Substitutions in a minibinder against a Knr4/Smi1-like domain-containing protein

The target was a Knr4/Smi1-like domain-containing protein, with this sequence: MVLCRTGSLQGAANSFHKHMDKPCKGGIQMHALPNRLEEVLKEDIYKREDKGQVNEVINRLGVEVSNTFREFYYRFAGPFWEVHVPYELLDIIDEENNIEYYTIIARKEHGFPNKYLVLTEMTANAVLVLDSVTDKVYSVNFEGGDELLLNGELKESWPTFYMFLKEYFKC

The starting minibinder had this sequence: MNKVEKHEQRLKVLKKKLEDIKDEDQFLDAEEVLINGMLQRLERKIESDKISEEEREKLKSLYDELIEYNDYLRKKFIEEKNQ

Predicted structure:
Amino acid sequence: MVLCRTGSLQGAANSFHKHMDKPCKGGIQMHALPNRLEEVLKEDIYKREDKGQVNEVINRLGVEVSNTFREFYYRFAGPFWEVHVPYELLDIIDEENNIEYYTIIARKEHGFPNKYLVLTEMTANAVLVLDSVTDKVYSVNFEGGDELLLNGELKESWPTFYMFLKEYFKC
Amino acid sequence: MNKVEKHEQRLKVLKKKLEDIKDEDQFLDAEEVLINGMLQRLERKIESDKISEEEREKLKSLYDELIEYNDYLRKKFIEEKNQ
């Protein structure tokens, strides 16, 4: 009786709310998003207006994503750009240039497994790709980097989406 | 926020970020991706039949503003540096 009450009901409910509202004790990266991100993206153009569409896209793509990825696109609307990195970071929802559009192209034209999400427009140089299972972010050139990615031999450029956001927004 | 206000704020934010450009290479990258990208987004909205003529004229004014700002940056980072 005591074991079931303390372990299953209270822990699950409190743990869920604590993860949404407060960072877990003992870890700096337990925040879902980098600390300064709200300051960097405080302009109204970056505020997500229709949060439900984010989940609809993730479901259509058939992937599970990290809390950081879901929270970032749940709170902020793209596209995002910074002058020190001359690539737009795509929104998950946009009229034409969005993560869903380029992810489907990668699946159909480059044979990418469904777990990969394309974060930037496809260019001749490279494209940024998220592995939704491991949360790693890769820079993939199509002069062989795509083959290395698919063979599991490409080294990640960022170990998590959280670390990618920190570098992209310098936060 | 209505469509015109959103584009006005996007242009304001873009201009603010473009102030951080340090050299010709950064400018050329920003022109190709950021500036041209916003011009294309404005063109699509200007050509839409879903906005009023008043809204269309305001968007055309933003488009022209961005063109003028792009010309200013090109003079600053390309033409004046080559002298």
């Amino acid at each position: 009786m005591v074991l079931c009450r303390t372990g299953s009901l209270q822990g699950a409910a409190n743990s869920f709310h604590k993860h949404m509202d407060k960072p877990c004790k003992g870890g700096i990266q337990m925040h879902a998003l980098p600390n300064r991100l709200e300051e960097v993206l405080k302009e109204d153009i970056y505020k997500r207006e229709d949060k439900g569409q984010v989940n609809e896209v993730i479901n259509r793509l058939g992937v599970e994503v990290s809390n950081t990825f879901r929270e970032f696109y749940y709170r902020f609307a793209g596209p995002f750009w910074e002058v020190h990195v001359p690539y737009e970071l795509l929104d998950i929802i946009d009229e034409e240039n969005n993560i869903e559009y380029y992810t489907i192209i990668a699946r159909k034209e480059h044979g990418f497994p469904n777990k990969y999400l394309v974060l930037t427009e496809m260019t001749a140089n490279a494209v940024l790709v998220l592995d939704s299972v491991t949360d790693k972010v890769y820079s993939v050139n199509f002069e062989g980097g795509d083959e290395l990615l698919l063979n599991g031999e490409l080294k990640e450029s960022w170990p998590t989406f959280y670390m990618f956001l920190k570098e992209y927004f310098k936060c | 926020m209505n469509k015109v206000e959103k584009h006005e704020q996007r242009l304001k934010v873009l201009k603010k970020k473009l102030e951080d450009i340090k050299d010709e290479d950064q400018f050329l990258d920003a022109e190709e991706v950021l500036i041209n990208g916003m011009l294309q987004r404005l063109e699509r909205k200007i050509e839409s039949d879903k906005i009023s003529e008043e809204e269309r004229e305001k968007l055309k004014s933003l488009y022209d503003e961005l063109i003028e700002y792009n010309d200013y940056l090109r003079k600053k980072f390309i033409e004046e540096k080559n002298q």

All structures, and all verdicts on whether a substitution strengthened binding, weakened it or left it alone, were computed rather than measured.

The first mutant, I67F, replaced an isoleucine in the binder's third helix that had no stable contact with the target. Predicted binding was unchanged, so the starting design remained the incumbent, the best design so far and the basis for the next mutant. Phe67 did not engage the target either, and binder Met38 lost its packing against target Trp81 at no evident cost.

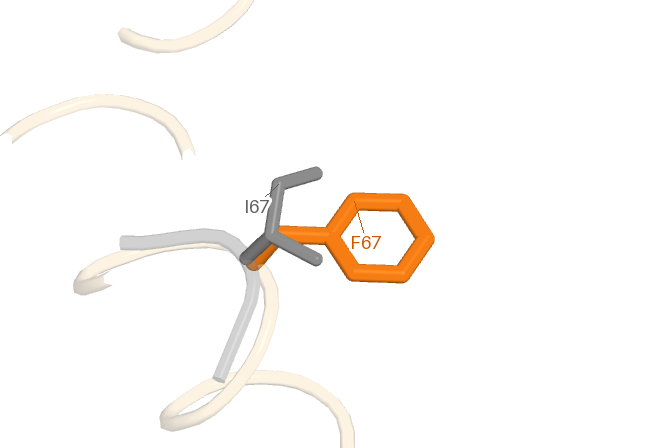
I67F is shown with the old side chain gray and the new one orange; target residues, blue in the close-ups, are too distant to be drawn here. These views use one predicted model apiece and draw its polar contacts as dashes; the text counts only contacts that most of the models share.

E31F changed a glutamate in helix 2 that also lacked a lasting target contact. It was predicted to be neutral and was set aside. Phe31 found no partner, and binder Met38 again left target Trp81. An aromatic ring probably offered little with no target surface to cover.

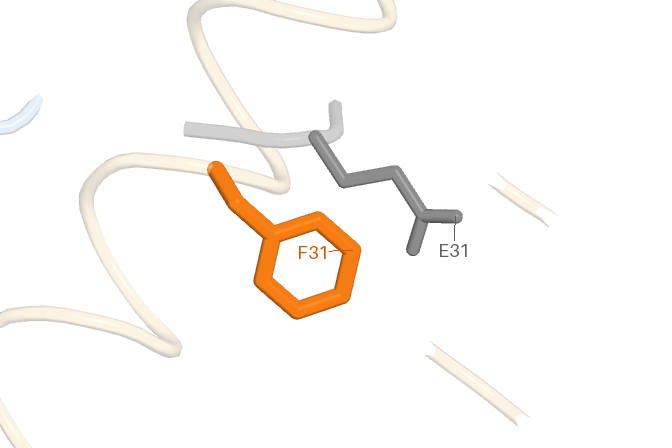
E31F is shown, with no target residue near enough to draw.

K50D reversed the charge of a binder loop lysine that made no persistent contact with the target. It was predicted to improve binding and became the incumbent. Asp50 lay near target Glu95, a pairing of like charges that would ordinarily repel, so the contacts did not explain the gain.

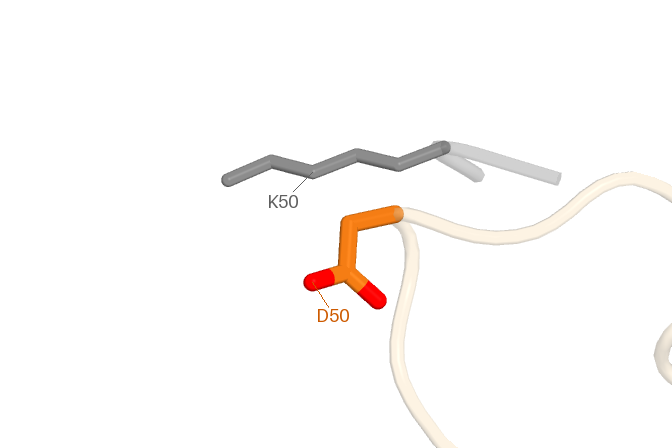
K50D is shown, with no target residue in drawing range.

A30G/L34I/R44Y altered helix 2, where Ala30 grazed target Pro86, Leu34 lay against target Trp81, Val83 and Pro86, and Arg44 formed a salt bridge with target Glu96. Predicted binding stayed about the same, and the incumbent stood. Gly30 brushed Trp81, Ile34 met Trp81 and target Glu88, Tyr44 rested on target Glu95, and binder Val33 also reached Glu88. Gains and losses may have cancelled, but the three effects could not be separated.

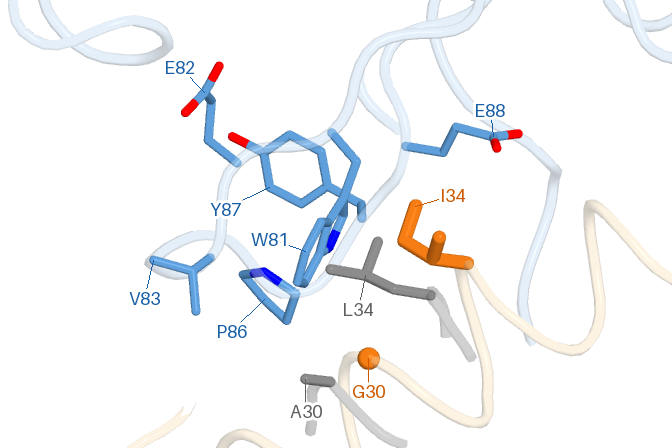
L34I and A30G are shown with target Trp81, Glu82, Val83, Pro86, Tyr87 and Glu88.

D29T replaced a helix 2 aspartate that sat against target Pro86. The result was a predicted gain, and the substitution was kept. Thr29 touched the same proline, suggesting that an uncharged side chain with a methyl group suited the nonpolar ring better than a carboxylate, which is costly to withdraw from water.

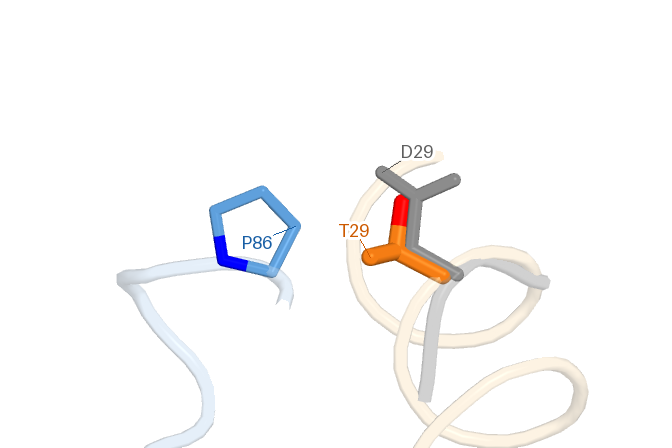
D29T is shown beside target Pro86.

L34F exchanged the helix 2 leucine that, in this incumbent, contacted target Trp81 and Val83. It was predicted to be beneficial and was carried forward. Phe34 kept both partners and added target Glu82, Pro86, Tyr87 and Glu88. Elsewhere, binder Arg41 reached target Asn97 and binder Arg44 hydrogen-bonded to the backbone of target Glu96, while binder Val13 left target Glu43. The broad ring probably covered this target loop more completely than leucine could.

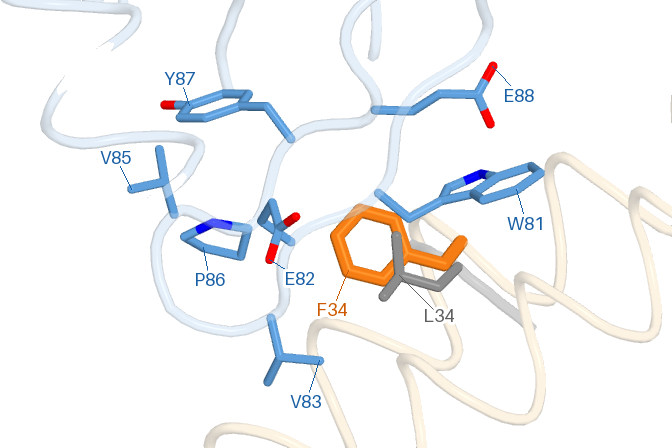
L34F is shown with target Trp81, Glu82, Val83, Val85, Pro86, Tyr87 and Glu88.

K45A shortened a helix 2 lysine that formed a salt bridge with target Glu95. Predicted binding was improved, making this the incumbent. Ala45 only skimmed target Glu96, but binder Lys6 gained a salt bridge to that glutamate and binder Met1 settled on target Ile45, while binder Met38 lost target Trp81. Exposed salt bridges often contribute little, and a small, helix-favoring alanine may have let the surrounding residues fit better.

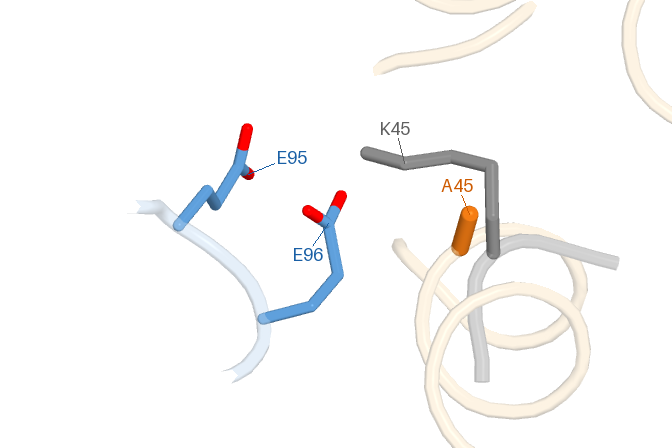
K45A is shown with target Glu95 and Glu96.

D50E lengthened the binder's loop aspartate near target Glu95. It was predicted to be neutral, so Asp50 stayed. Glu50 had no consistent target contact, and binder Lys17 gained packing against target Glu82. Since separating the like charges brought no benefit, their repulsion was probably weak.

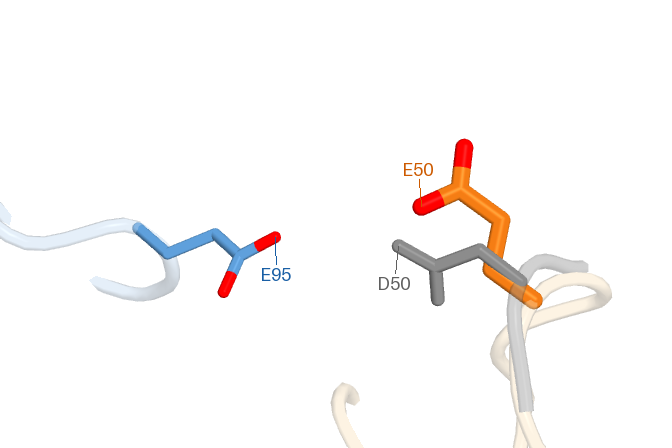
D50E is shown with target Glu95.

F34Q/R44Y/A45H changed three helix 2 residues. Phe34 had contacted target Trp81, Glu82, Val83, Tyr87 and Glu88; Arg44 had leaned on target Glu96 and hydrogen-bonded to its backbone; and Ala45 had just reached Glu96. The mutant suffered a large predicted loss and was discarded. Gln34 retained only Trp81 packing and a hydrogen bond to Glu88, while Tyr44 and His45 made glancing contact with target Glu96 and Glu95, respectively. Helix 1 contacts shifted too: Val13 and Lys17 gained partners, but Met1 lost its packing and Lys3 and Lys6 their salt bridges. Removing the aromatic ring was a plausible cause, although the other substitutions could have shared the blame.

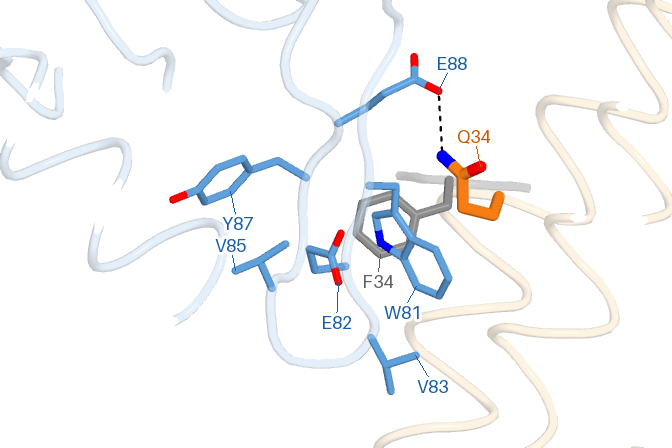
F34Q is shown with target Trp81, Glu82, Val83, Val85, Tyr87 and Glu88.

R10I replaced a helix 1 arginine that lay along target Ile45, Pro79 and Trp81 and formed salt bridges with target Asp94 and Glu96. Predicted binding was unchanged, and Arg10 was retained. Ile10 preserved the packing without the salt bridges. Among other shifts, binder Lys17 gained a hydrogen bond to the Trp81 backbone and binder Lys6 lost its bridge to Glu96. The arginine's nonpolar stem may therefore have supplied much of its value.

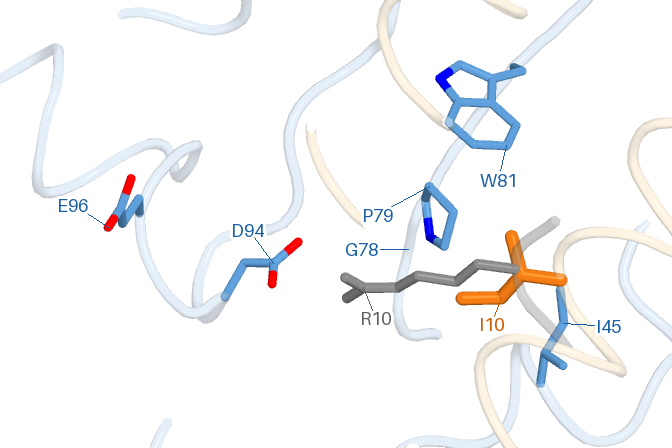
R10I is shown with target Ile45, Gly78, Pro79, Trp81, Asp94 and Glu96.

D20E/V33I/Q40L spanned two helices. In helix 1, Asp20 lightly touched target Val83; in helix 2, Val33 rested on target Tyr87 and Gln40 grazed target Glu121. The combination was predicted to improve binding, and all three substitutions were carried forward. Ile33 contacted both Tyr87 and target Glu88, Leu40 brushed target Asn97, Tyr102 and Glu121, and Glu20 sat near the like charge of target Glu82. Added nonpolar contact may have helped, but no single substitution could be credited.

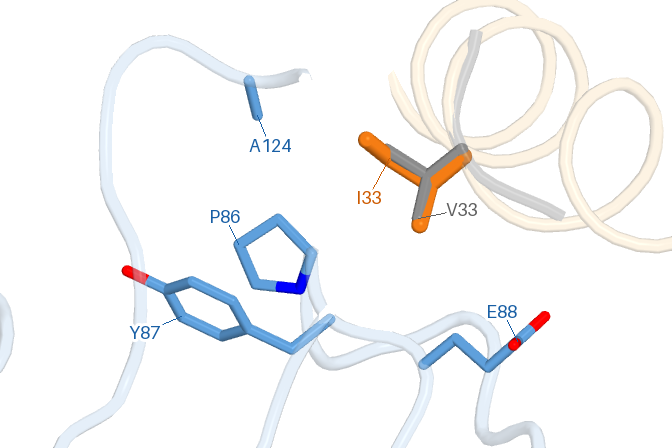
V33I is shown with target Pro86, Tyr87, Glu88 and Ala124.

K17L replaced a helix 1 lysine that lay against target Trp81 and formed a salt bridge with target Glu82. Predicted binding was reduced, so the lysine stayed. Leu17 packed against Trp81, Glu82 and target Val83, while binder Phe34 lost Val83. New polar contacts from binder Lys6 and Arg10 apparently did not compensate. Lysine probably suited this site because it offered both a hydrocarbon stem to the tryptophan and a positive tip to the glutamate.

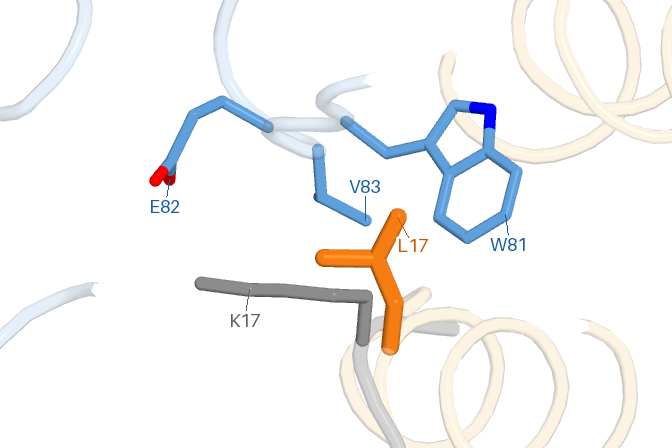
K17L is shown with target Trp81, Glu82 and Val83.

R10T returned to the helix 1 arginine, which now contacted target Ile45 and Pro79 and still bridged to target Asp94 and Glu96. It was predicted to be deleterious and was not kept. Thr10 touched Pro79 and target Trp81 but not Ile45. Binder Lys3, Lys6 and His7 lost their polar links to target Glu95 and Glu96, although binder Met1, Val13 and Met38 gained packing. Since isoleucine had been tolerated in an earlier incumbent, lost charge alone was an unlikely explanation. Threonine probably had too little nonpolar bulk to make up for it.

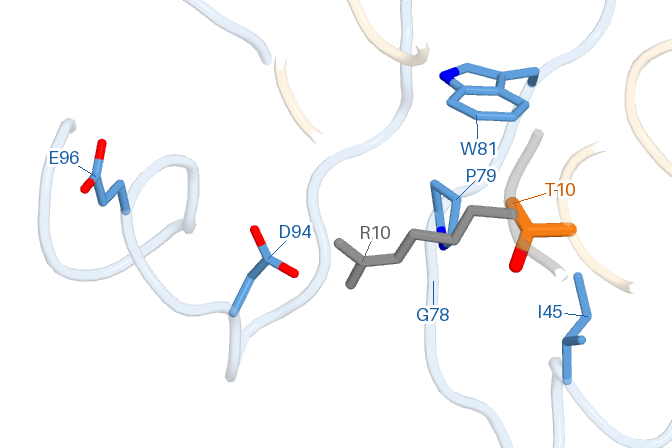
R10T is shown with target Ile45, Gly78, Pro79, Trp81, Asp94 and Glu96.

K6R exchanged the helix 1 lysine paired with target Glu96. Neither gain nor loss was predicted, and the incumbent held. Arg6 formed salt bridges with both target Glu95 and Glu96, suggesting that another charge pair added little at an acidic patch already served by several basic residues.

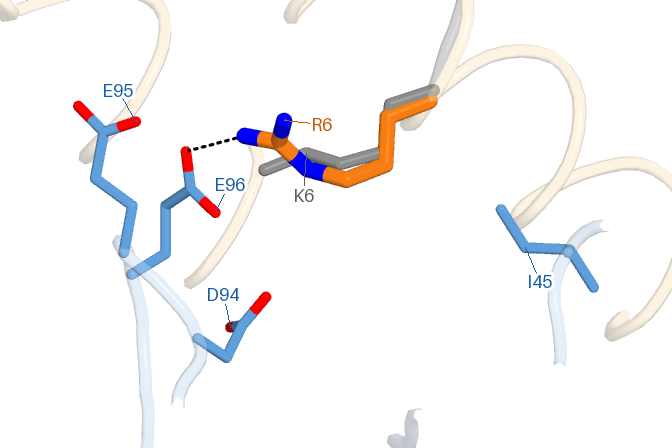
K6R is shown with target Ile45, Asp94, Glu95 and Glu96.

R44K changed the helix 2 arginine that rested on target Glu96 and hydrogen-bonded to its backbone and to target Asn97. The mutant was predicted to be neutral and was not adopted. Lys44 kept both interactions with Glu96 but lost the bond to Asn97, and binder Ile33 lost target Tyr87 and Glu88. Either long, basic side chain seemed adequate here.

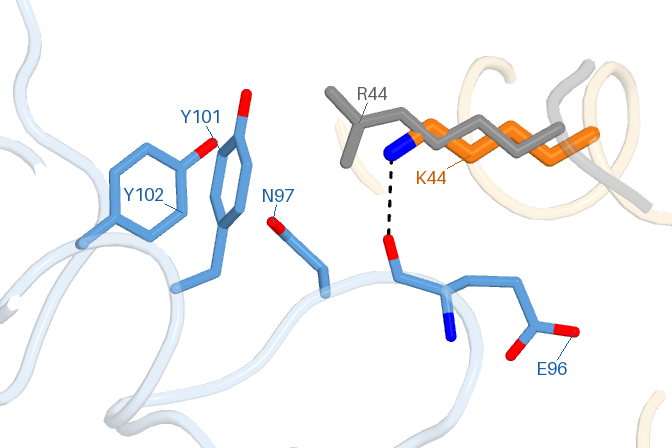
R44K is shown with target Glu96, Asn97, Tyr101 and Tyr102.

A45H, this time alone, enlarged the helix 2 alanine at the edge of target Glu96. It was predicted to impair binding, and Ala45 remained. His45 packed against target Glu95 and Glu96 and hydrogen-bonded to the latter, but binder Lys6 and His7 lost their own bonds to Glu96. Binder Ile33 also left target Tyr87, while binder Arg10, Lys17 and Phe34 gained contacts. With both lysine and histidine faring worse than alanine, a larger residue here may have interfered with helix 1's access to Glu96.

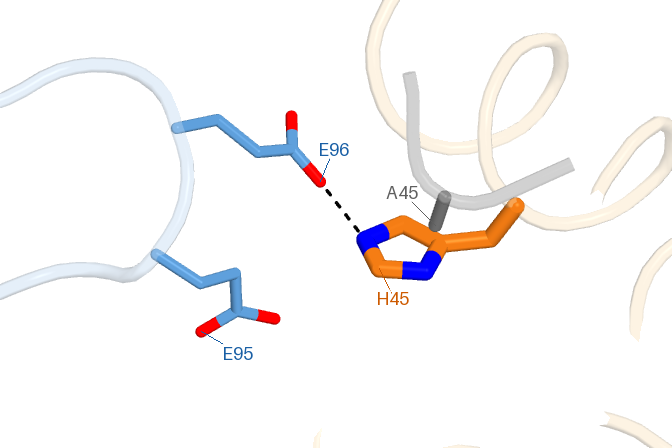
A45H is shown with target Glu95 and Glu96.

The best design overall carried D20E/D29T/V33I/L34F/Q40L/K45A/K50D. Its predicted binding was far better than that of the start, and its interface was modelled with confidence. Its sequence was: MNKVEKHEQRLKVLKKKLEEIKDEDQFLTAEEIFINGMLLRLERAIESDDISEEEREKLKSLYDELIEYNDYLRKKFIEEKNQ

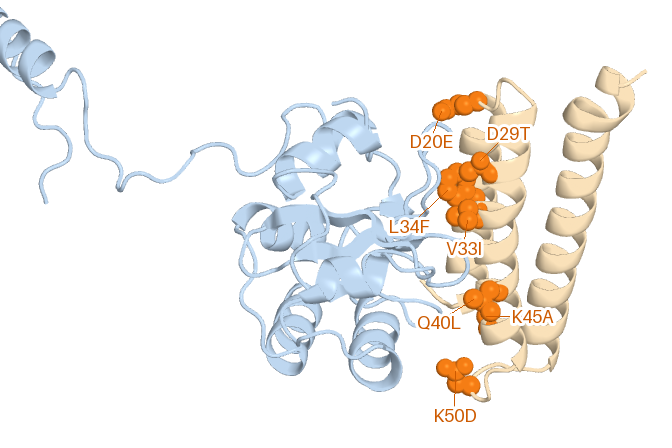
The final complex is shown with the target pale blue, the binder pale orange and the side chains that differ from the start as orange spheres.

Taken together, the predictions favored a binder whose first two helices covered the target loop from Pro79 to Glu88 with nonpolar groups and met the surrounding acidic residues with basic ones. Packing centered on target Trp81, which was contacted by binder Val13, Leu14, Lys17 and Phe34. The preferred choices were an aromatic ring at binder position 34, uncharged threonine over aspartate at 29, and a lysine at 17 that could also pair with target Glu82. Binder Glu20, Ile33 and Leu40 were supported only as a group.

The target's stretch from Asp94 to Asn97 was met by binder Lys3, Lys6, His7, Arg10, Arg41 and Arg44, although positions 3, 7 and 41 were never varied. The predictions accepted lysine or arginine at binder positions 6 and 44, favored a substantial hydrocarbon portion at 10, as in arginine or isoleucine, and preferred a small alanine at 45. They argued against threonine at 10, leucine at 17, lysine or histidine at 45 and, for reasons the contacts did not reveal, lysine at 50. Aromatic residues away from the interface brought no predicted benefit, and a side chain's new contacts were a poor guide unless weighed against what its neighbors lost.